Interviewer: Which surface does this minibinder cover on its target, an IrrE N-terminal-like domain-containing protein?

The target sequence is: MKINVCGVNYEVLQLDEVDNDPSCLGLCVYEKSLIQIKKGISIERKKQTLIHELLHAMLYEAGYYEHDENQVDNLSVVLNQVISQNDIKATLKEIE

The starting binder is: NRFERRWDLNIDGFPVVILKMTDGRWFADIARASGTLAFYYAFDRDATEEVIREVARRAVKRLQ

Predicted starting complex, target first:
Amino acid sequence: MKINVCGVNYEVLQLDEVDNDPSCLGLCVYEKSLIQIKKGISIERKKQTLIHELLHAMLYEAGYYEHDENQVDNLSVVLNQVISQNDIKATLKEIE
Amino acid sequence: NRFERRWDLNIDGFPVVILKMTDGRWFADIARASGTLAFYYAFDRDATEEVIREVARRAVKRLQ
Repeated sequence: MKINVCGVNYEVLQLDEVDNDPSCLGLCVYEKSLIQIKKGISIERKKQTLIHELLHAMLYEAGYYEHDENQVDNLSVVLNQVISQNDIKATLKEIE
Repeated sequence: NRFERRWDLNIDGFPVVILKMTDGRWFADIARASGTLAFYYAFDRDATEEVIREVARRAVKRLQ
């Protein structure tokens, strides 16, 4: 599947092994606009991993090349909750 | 979450940051010699420092 980030189309792949390592859950390759997620984990873990990697991609595409992992991890949890429990597109359409 | 430990490494001229979070998760950040970010890895709690260092070395070889 694809996610457009600041005009860049990131491809999101689900793989049995990410980077040929069974312990790796996710990988973001900025120069290839590629995110890889481990296939054999729970749906909730896939979503959290994807949002985490996506936030790194968002920071990169916004021109930030030093990422505070503590901040990114905390923000990604909140972002996942907001997106998962709300219909953001519908909410935005209701704003007049 | 907070990181428990941070390693700032340089592998063949490529900056590498390894992070271990207090909840046991691991992350690795690989940059090109220019400082431009190349890869961001997320690992599970069962990863070890040795595994992450090996993944980082392999990632650096792909940039060379």

Designer: The binder's fourth strand pairs with the target backbone from Leu25 to Tyr30. Around it lie a target loop carrying Asp19 and target helices presenting His52, Glu53, His56, Glu69 and Asp73. All structures and outcomes here are computed predictions, not measurements. Each design is compared with the template, the best design so far.

Interviewer: What comes of changing the binder's Tyr40 to His and Ala42 to Leu, on that strand?

Designer: The pair is predicted to be highly advantageous and becomes the template. His40 keeps hydrogen bonds to target His56 and Glu69 and trades one with His52 for Glu53. Leu42 adds packing against target Leu25 and His52. They may fill this space better together, but neither earns separate credit.

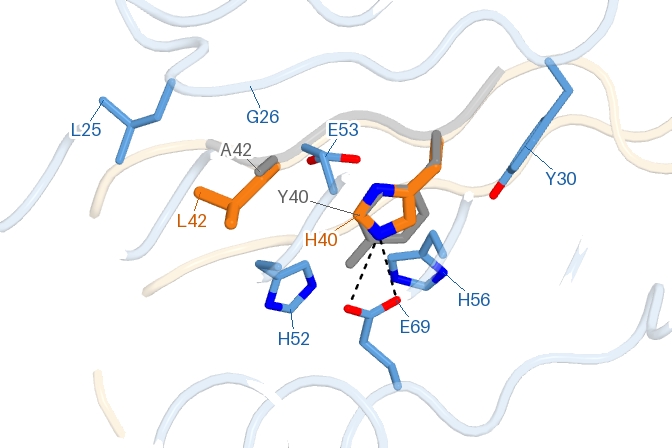
Tyr40 to His and Ala42 to Leu near target His52 and Glu53, with old side chains gray, new ones orange and target residues blue. Only one of the repeated predictions is pictured each time, with dashes for its possible hydrogen bonds; some don't hold up in repeat predictions, and the text doesn't count them.

Interviewer: And Leu19 to Lys, on the second strand?

Designer: It is inferior by the score. Leucine rests against target Glu69, whereas lysine hardly reaches it despite the opposite charge. Lost packing is the likely cost.

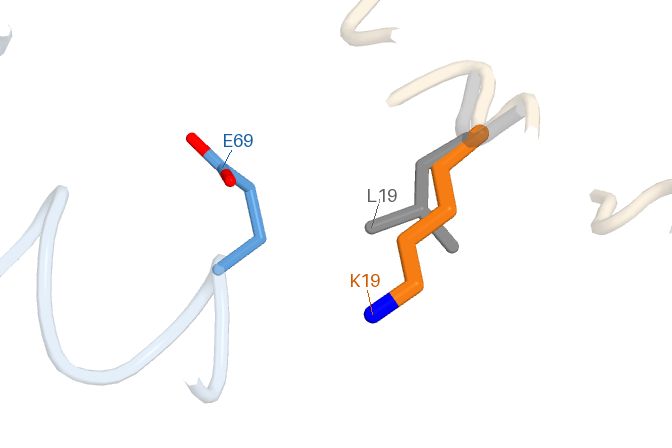
Leu19 to Lys beside target Glu69.

Interviewer: What about Thr36 to Arg, in the loop before the pairing strand?

Designer: This substitution is predicted to be advantageous and joins the template. Threonine touches target Tyr65; the longer arginine lies against Tyr60 and hydrogen-bonds to it, probably anchoring the loop.

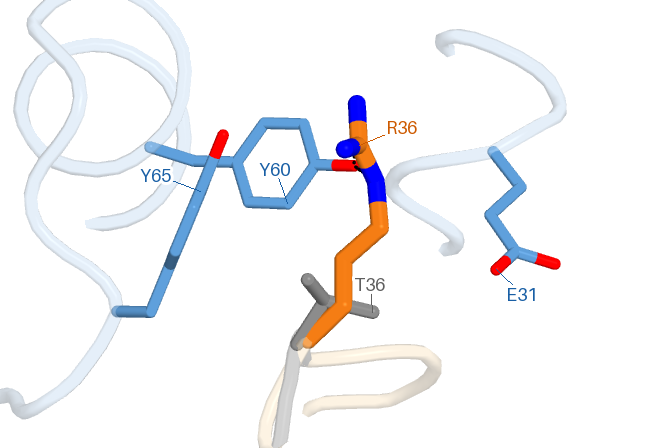
Thr36 to Arg near target Tyr60 and Tyr65.

Interviewer: Phe27 to Lys on the third strand, with Asp46 to Gln in a loop?

Designer: That design is far inferior by the score. Lys27 forms salt bridges with target Glu69 and Asp73 but loses the ring's contact with His52. Gln46 has no stable partner, and the binder's N-terminus loses hydrogen bonds. Charge pairing apparently cannot cover these losses.

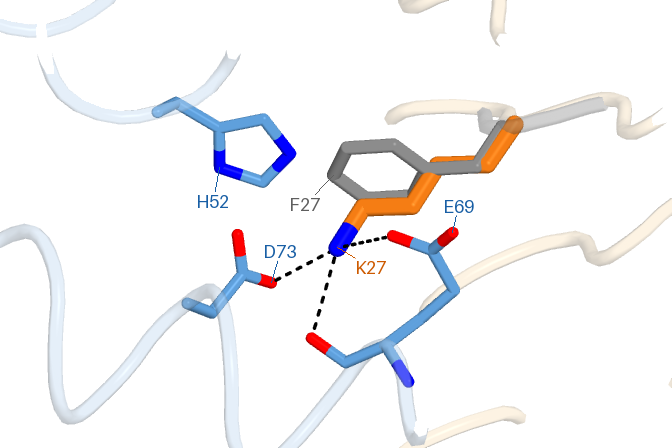
Phe27 to Lys near target His52, Glu69 and Asp73.

Interviewer: How does Phe39 to Leu fare, on the pairing strand?

Designer: It is predicted to be tolerated, leaving the template unchanged. Both side chains cover target Leu27 and Val29, so a ring seems unnecessary on this hydrophobic patch.

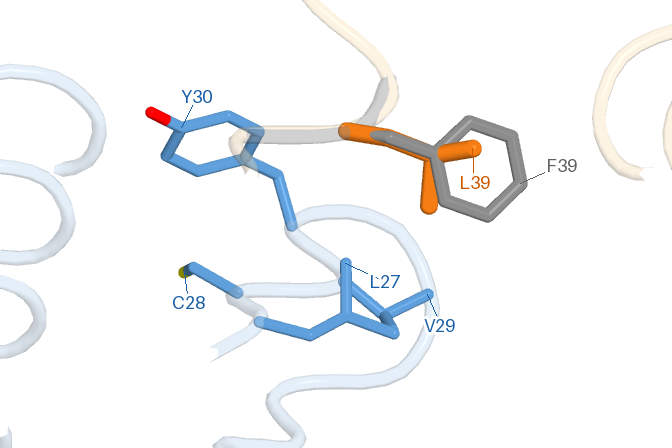
Phe39 to Leu beside target Leu27 and Val29.

Interviewer: Arg25 to Phe on the third strand, with Leu42 to Ala?

Designer: The design is about level with the template. Phe25 exchanges a salt bridge to target Asp73 for contact with target Leu25 and Arg45. Ala42 loses side-chain packing but keeps its backbone bonds. Gains and losses may cancel.

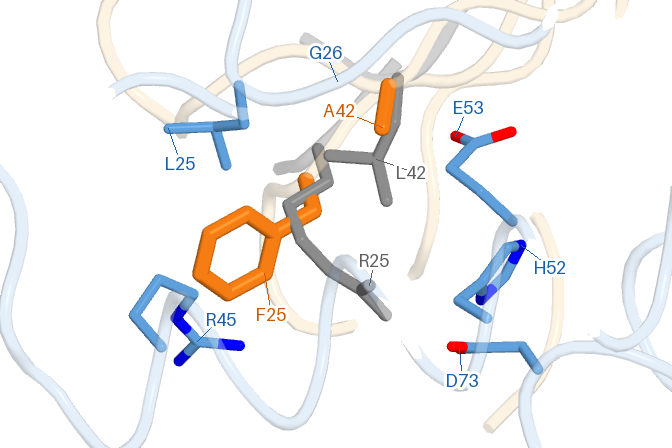
Arg25 to Phe and Leu42 to Ala near target Leu25, Arg45 and Asp73.

Interviewer: Phe27 to Tyr, with Leu42 to Gln?

Designer: Together they are predicted to be tolerated. Tyr27 preserves the ring contacts and adds a hydrogen bond to target Asp73, while Gln42 bonds to target Glu53 and the Thr49 backbone. These bonds may only repay the cost of taking polar groups out of water.

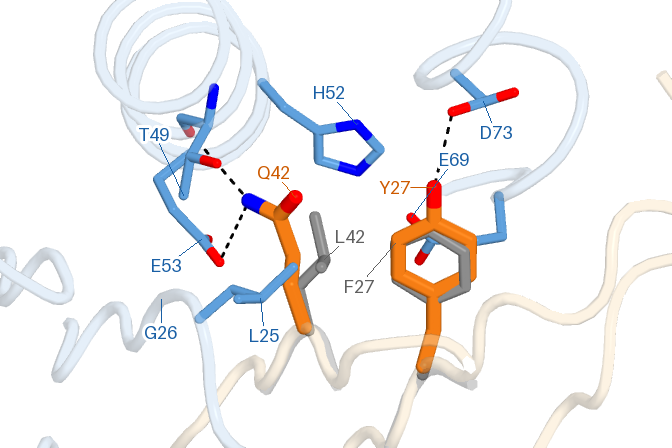
Phe27 to Tyr and Leu42 to Gln near target Thr49, Glu53 and Asp73.

Interviewer: What does Phe39 to Pro do?

Designer: It is predicted to be damaging. Proline only grazes target Leu27 and Val29, and binder Ala38 loses its backbone bond to target Tyr30. Proline's constrained backbone probably disturbs the strand pairing.

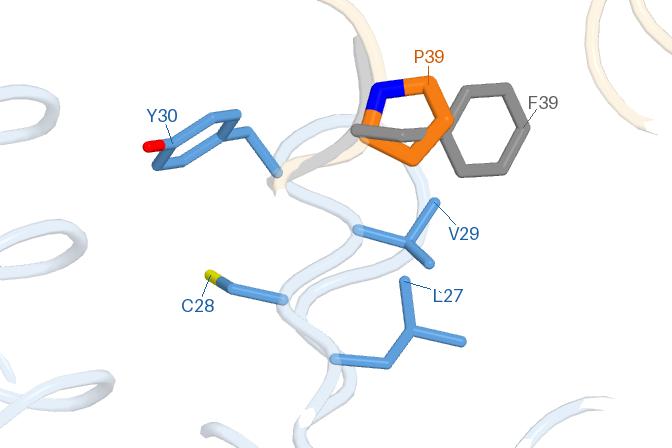
Phe39 to Pro beside target Leu27, Val29 and Tyr30.

Interviewer: Leu42 to Ser, with Asp44 to Ser in the following loop?

Designer: The score hardly moves. Ser42 replaces packing with a hydrogen bond to target Glu53, and Ser44 gives up the salt bridge to target Arg45. Both retain their backbone bonds, which may matter more.

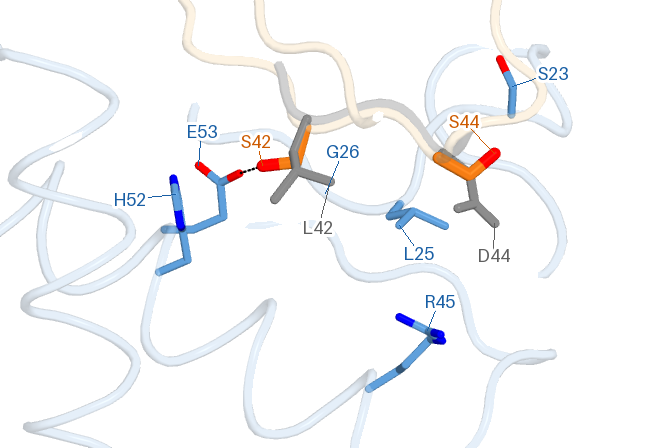
Leu42 to Ser and Asp44 to Ser near target Arg45 and Glu53.

Interviewer: Arg2 to Met near the N-terminus, with Leu42 to Ala?

Designer: This pair is also predicted to be tolerated. Either residue at position 2 merely brushes target Asn70. Ala42 still pairs with the backbone of target Leu25 and Gly26, again suggesting that leucine's bulk is dispensable.

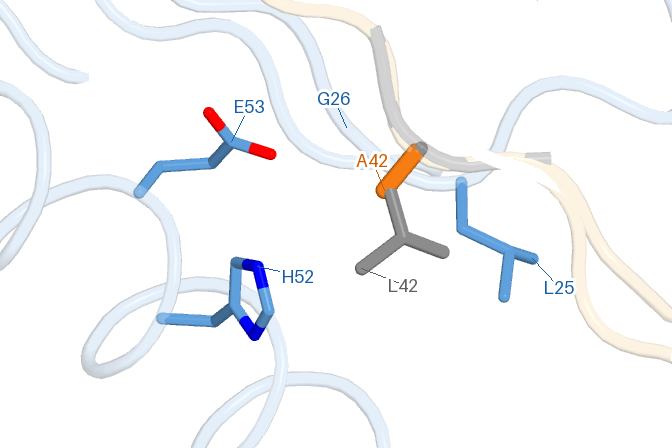
Leu42 to Ala near target Leu25, Gly26 and His52.

Interviewer: Phe27 to Arg, with Arg36 to Lys?

Designer: By the score, it is inferior. Arg27 leaves target His52 and forms salt bridges with Glu69 and Asp73. Lys36 touches target Tyr60 and Tyr65 but lacks the hydrogen bond to Tyr60. Either loss could be responsible.

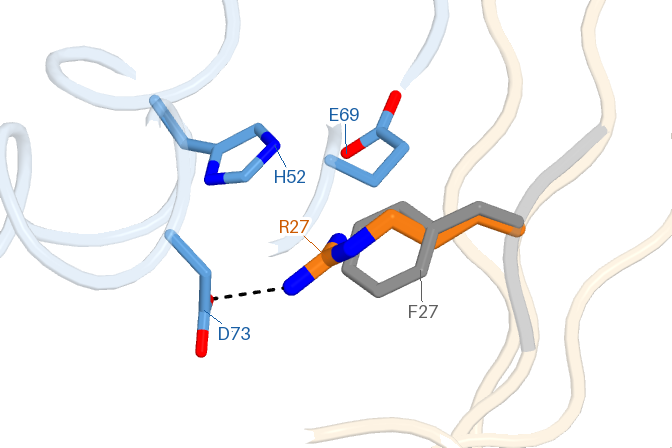
Phe27 to Arg near target His52, Glu69 and Asp73.

Interviewer: Leu37 to Ile in the loop, with His40 to Ser?

Designer: The result is roughly neutral. Ile37 stays among target Tyr30, Tyr60, Tyr65 and His67 and adds a backbone bond to Tyr65. Ser40 exchanges histidine's side-chain hydrogen bonds for one to target Tyr30. The new bonds may compensate.

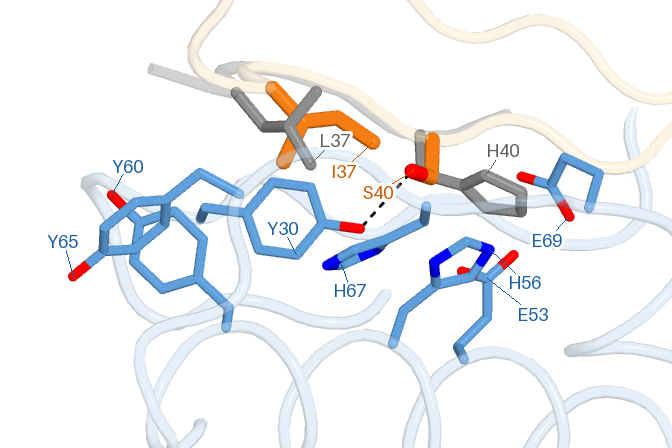
Leu37 to Ile and His40 to Ser near target Tyr30, His56 and Tyr65.

Interviewer: Phe27 to His, with the loop substitution Arg32 to Lys?

Designer: The combination is predicted to be damaging. His27 retains contact with target His52 and Glu69, even adding a hydrogen bond, and Lys32 keeps the salt bridge to target Glu31. Those contacts don't explain it, though binder Leu37 and His40 lose some packing.

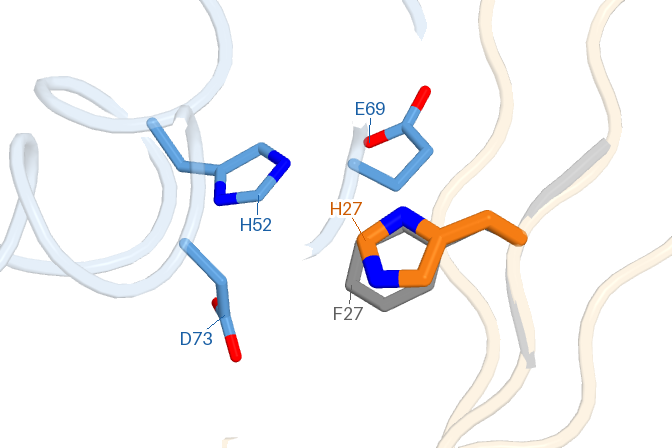
Phe27 to His near target His52 and Glu69.

Interviewer: And Tyr41 to Ser, on the pairing strand?

Designer: That is predicted to be severely damaging. Tyrosine lies against target Leu27 and Asp19 and hydrogen-bonds to the aspartate. Serine loses these interactions, presumably because it has the hydroxyl without the ring's reach or surface.

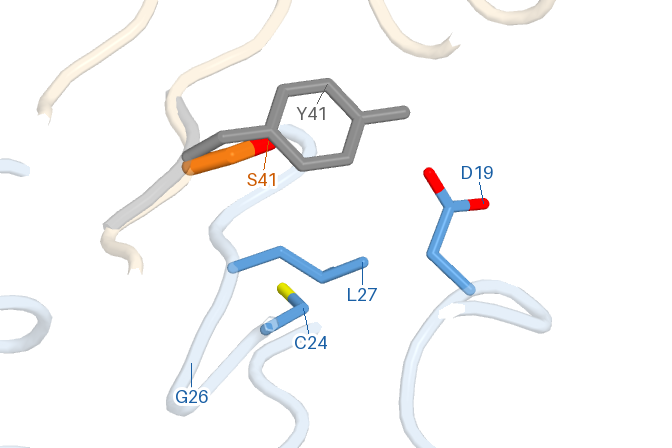
Tyr41 to Ser near target Asp19 and Leu27.

Interviewer: Phe3 to Thr near the N-terminus, with His40 to Asn?

Designer: There is little to choose between this and the template. Thr3 hydrogen-bonds to target Asn70, as the Phe3 backbone does. Asn40 loses the bond to target Glu53 but keeps those to His56 and Glu69, apparently an adequate stand-in.

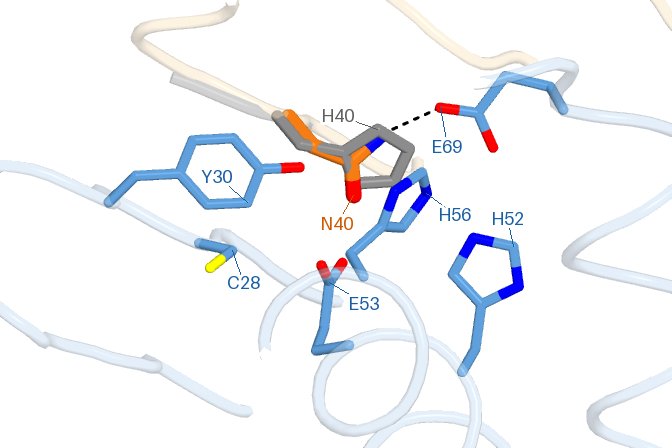
His40 to Asn near target Glu53, His56 and Glu69.

Interviewer: Phe39 to Leu, with Val51 to Ser in the binder's helix?

Designer: This design is superior by the score and becomes the template. Leu39 still covers target Leu27 and Val29, and position 51 scarcely meets the target before or after. Since Leu39 alone is neutral, Ser51 seems to matter, perhaps indirectly: binder Phe43, Asp46 and Arg58 gain contacts with target Asp21, Ser23 and Asp19, respectively.

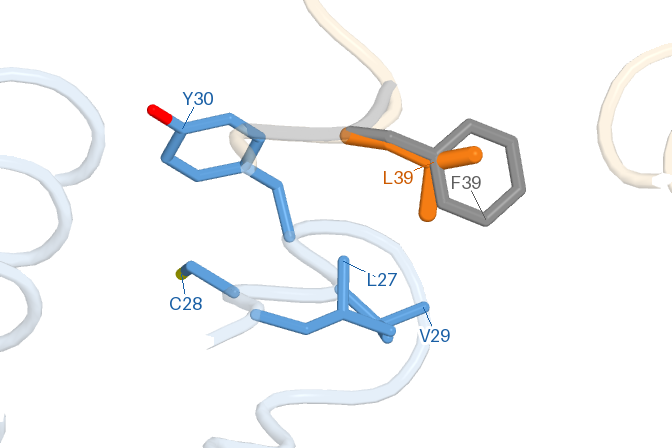
Phe39 to Leu near target Leu27, Cys28 and Val29.

Interviewer: What about His40 to Thr?

Designer: It is predicted to be tolerated, and the template stands. Threonine keeps the backbone bond to target Cys28 and hydrogen-bonds to Tyr30 and Glu53, which may offset the lost bonds to His56 and Glu69.

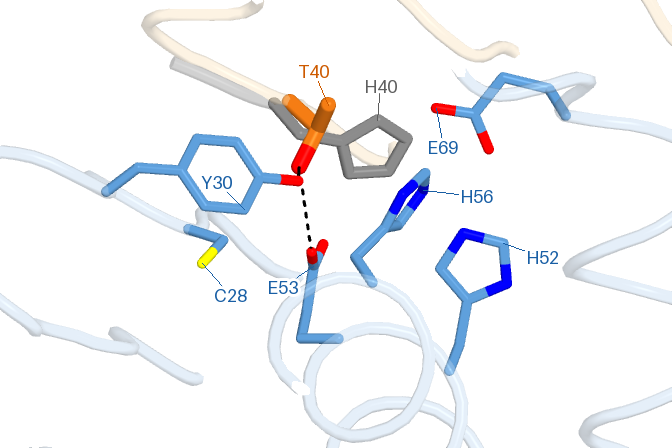
His40 to Thr near target Tyr30, Glu53 and His56.

Interviewer: Phe27 to His, with Leu37 to Ser?

Designer: That pair is inferior by the score. His27 again keeps the ring contacts and bonds to target Glu69. Ser37 touches target Tyr30 and bonds to the Tyr65 backbone, but loses packing with Tyr60, Tyr65 and His67. Serine may be too small for this aromatic pocket, though His27 could share the blame.

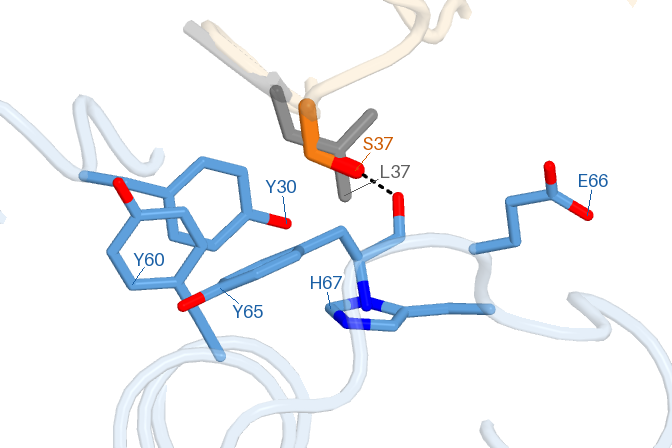
Leu37 to Ser among target Tyr30, Tyr60, Tyr65 and His67.

Interviewer: Which design is best overall?

Designer: The one carrying Thr36 to Arg, Phe39 to Leu, Tyr40 to His, Ala42 to Leu and Val51 to Ser. It is far superior to the start by the score, and its interface is confidently predicted.

Its sequence is: NRFERRWDLNIDGFPVVILKMTDGRWFADIARASGRLALHYLFDRDATEESIREVARRAVKRLQ

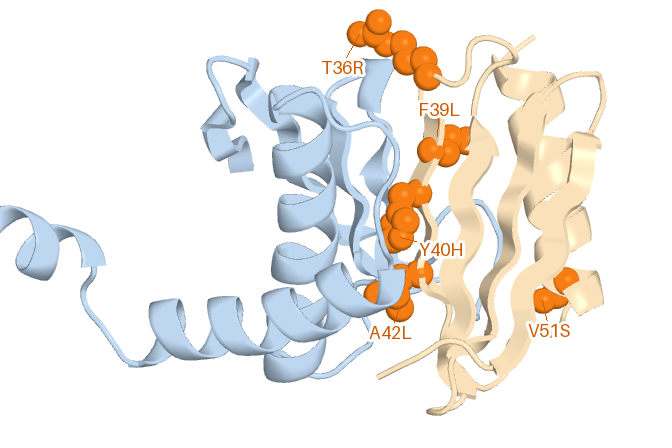
The final complex, with the target pale blue, the binder pale orange and side chains that differ from the start as orange spheres.

Interviewer: So what does this target want from a binder?

Designer: The predictions favor a strand paired with the target backbone, carrying Tyr41 to reach target Asp19 and a hydrophobic residue at 39. Binder position 40 accepts histidine or smaller polar residues, and 42 appears permissive. They also favor Leu19 against target Glu69, Arg36 against target Tyr60, and Ser51 alongside Leu39.

Less certainly, because the evidence comes from paired substitutions, they favor phenylalanine or tyrosine at 27 and leucine or isoleucine at 37. They argue against proline at 39, serine at 41, and trading packing at 19 or 27 for positive charge simply because the target is acidic there.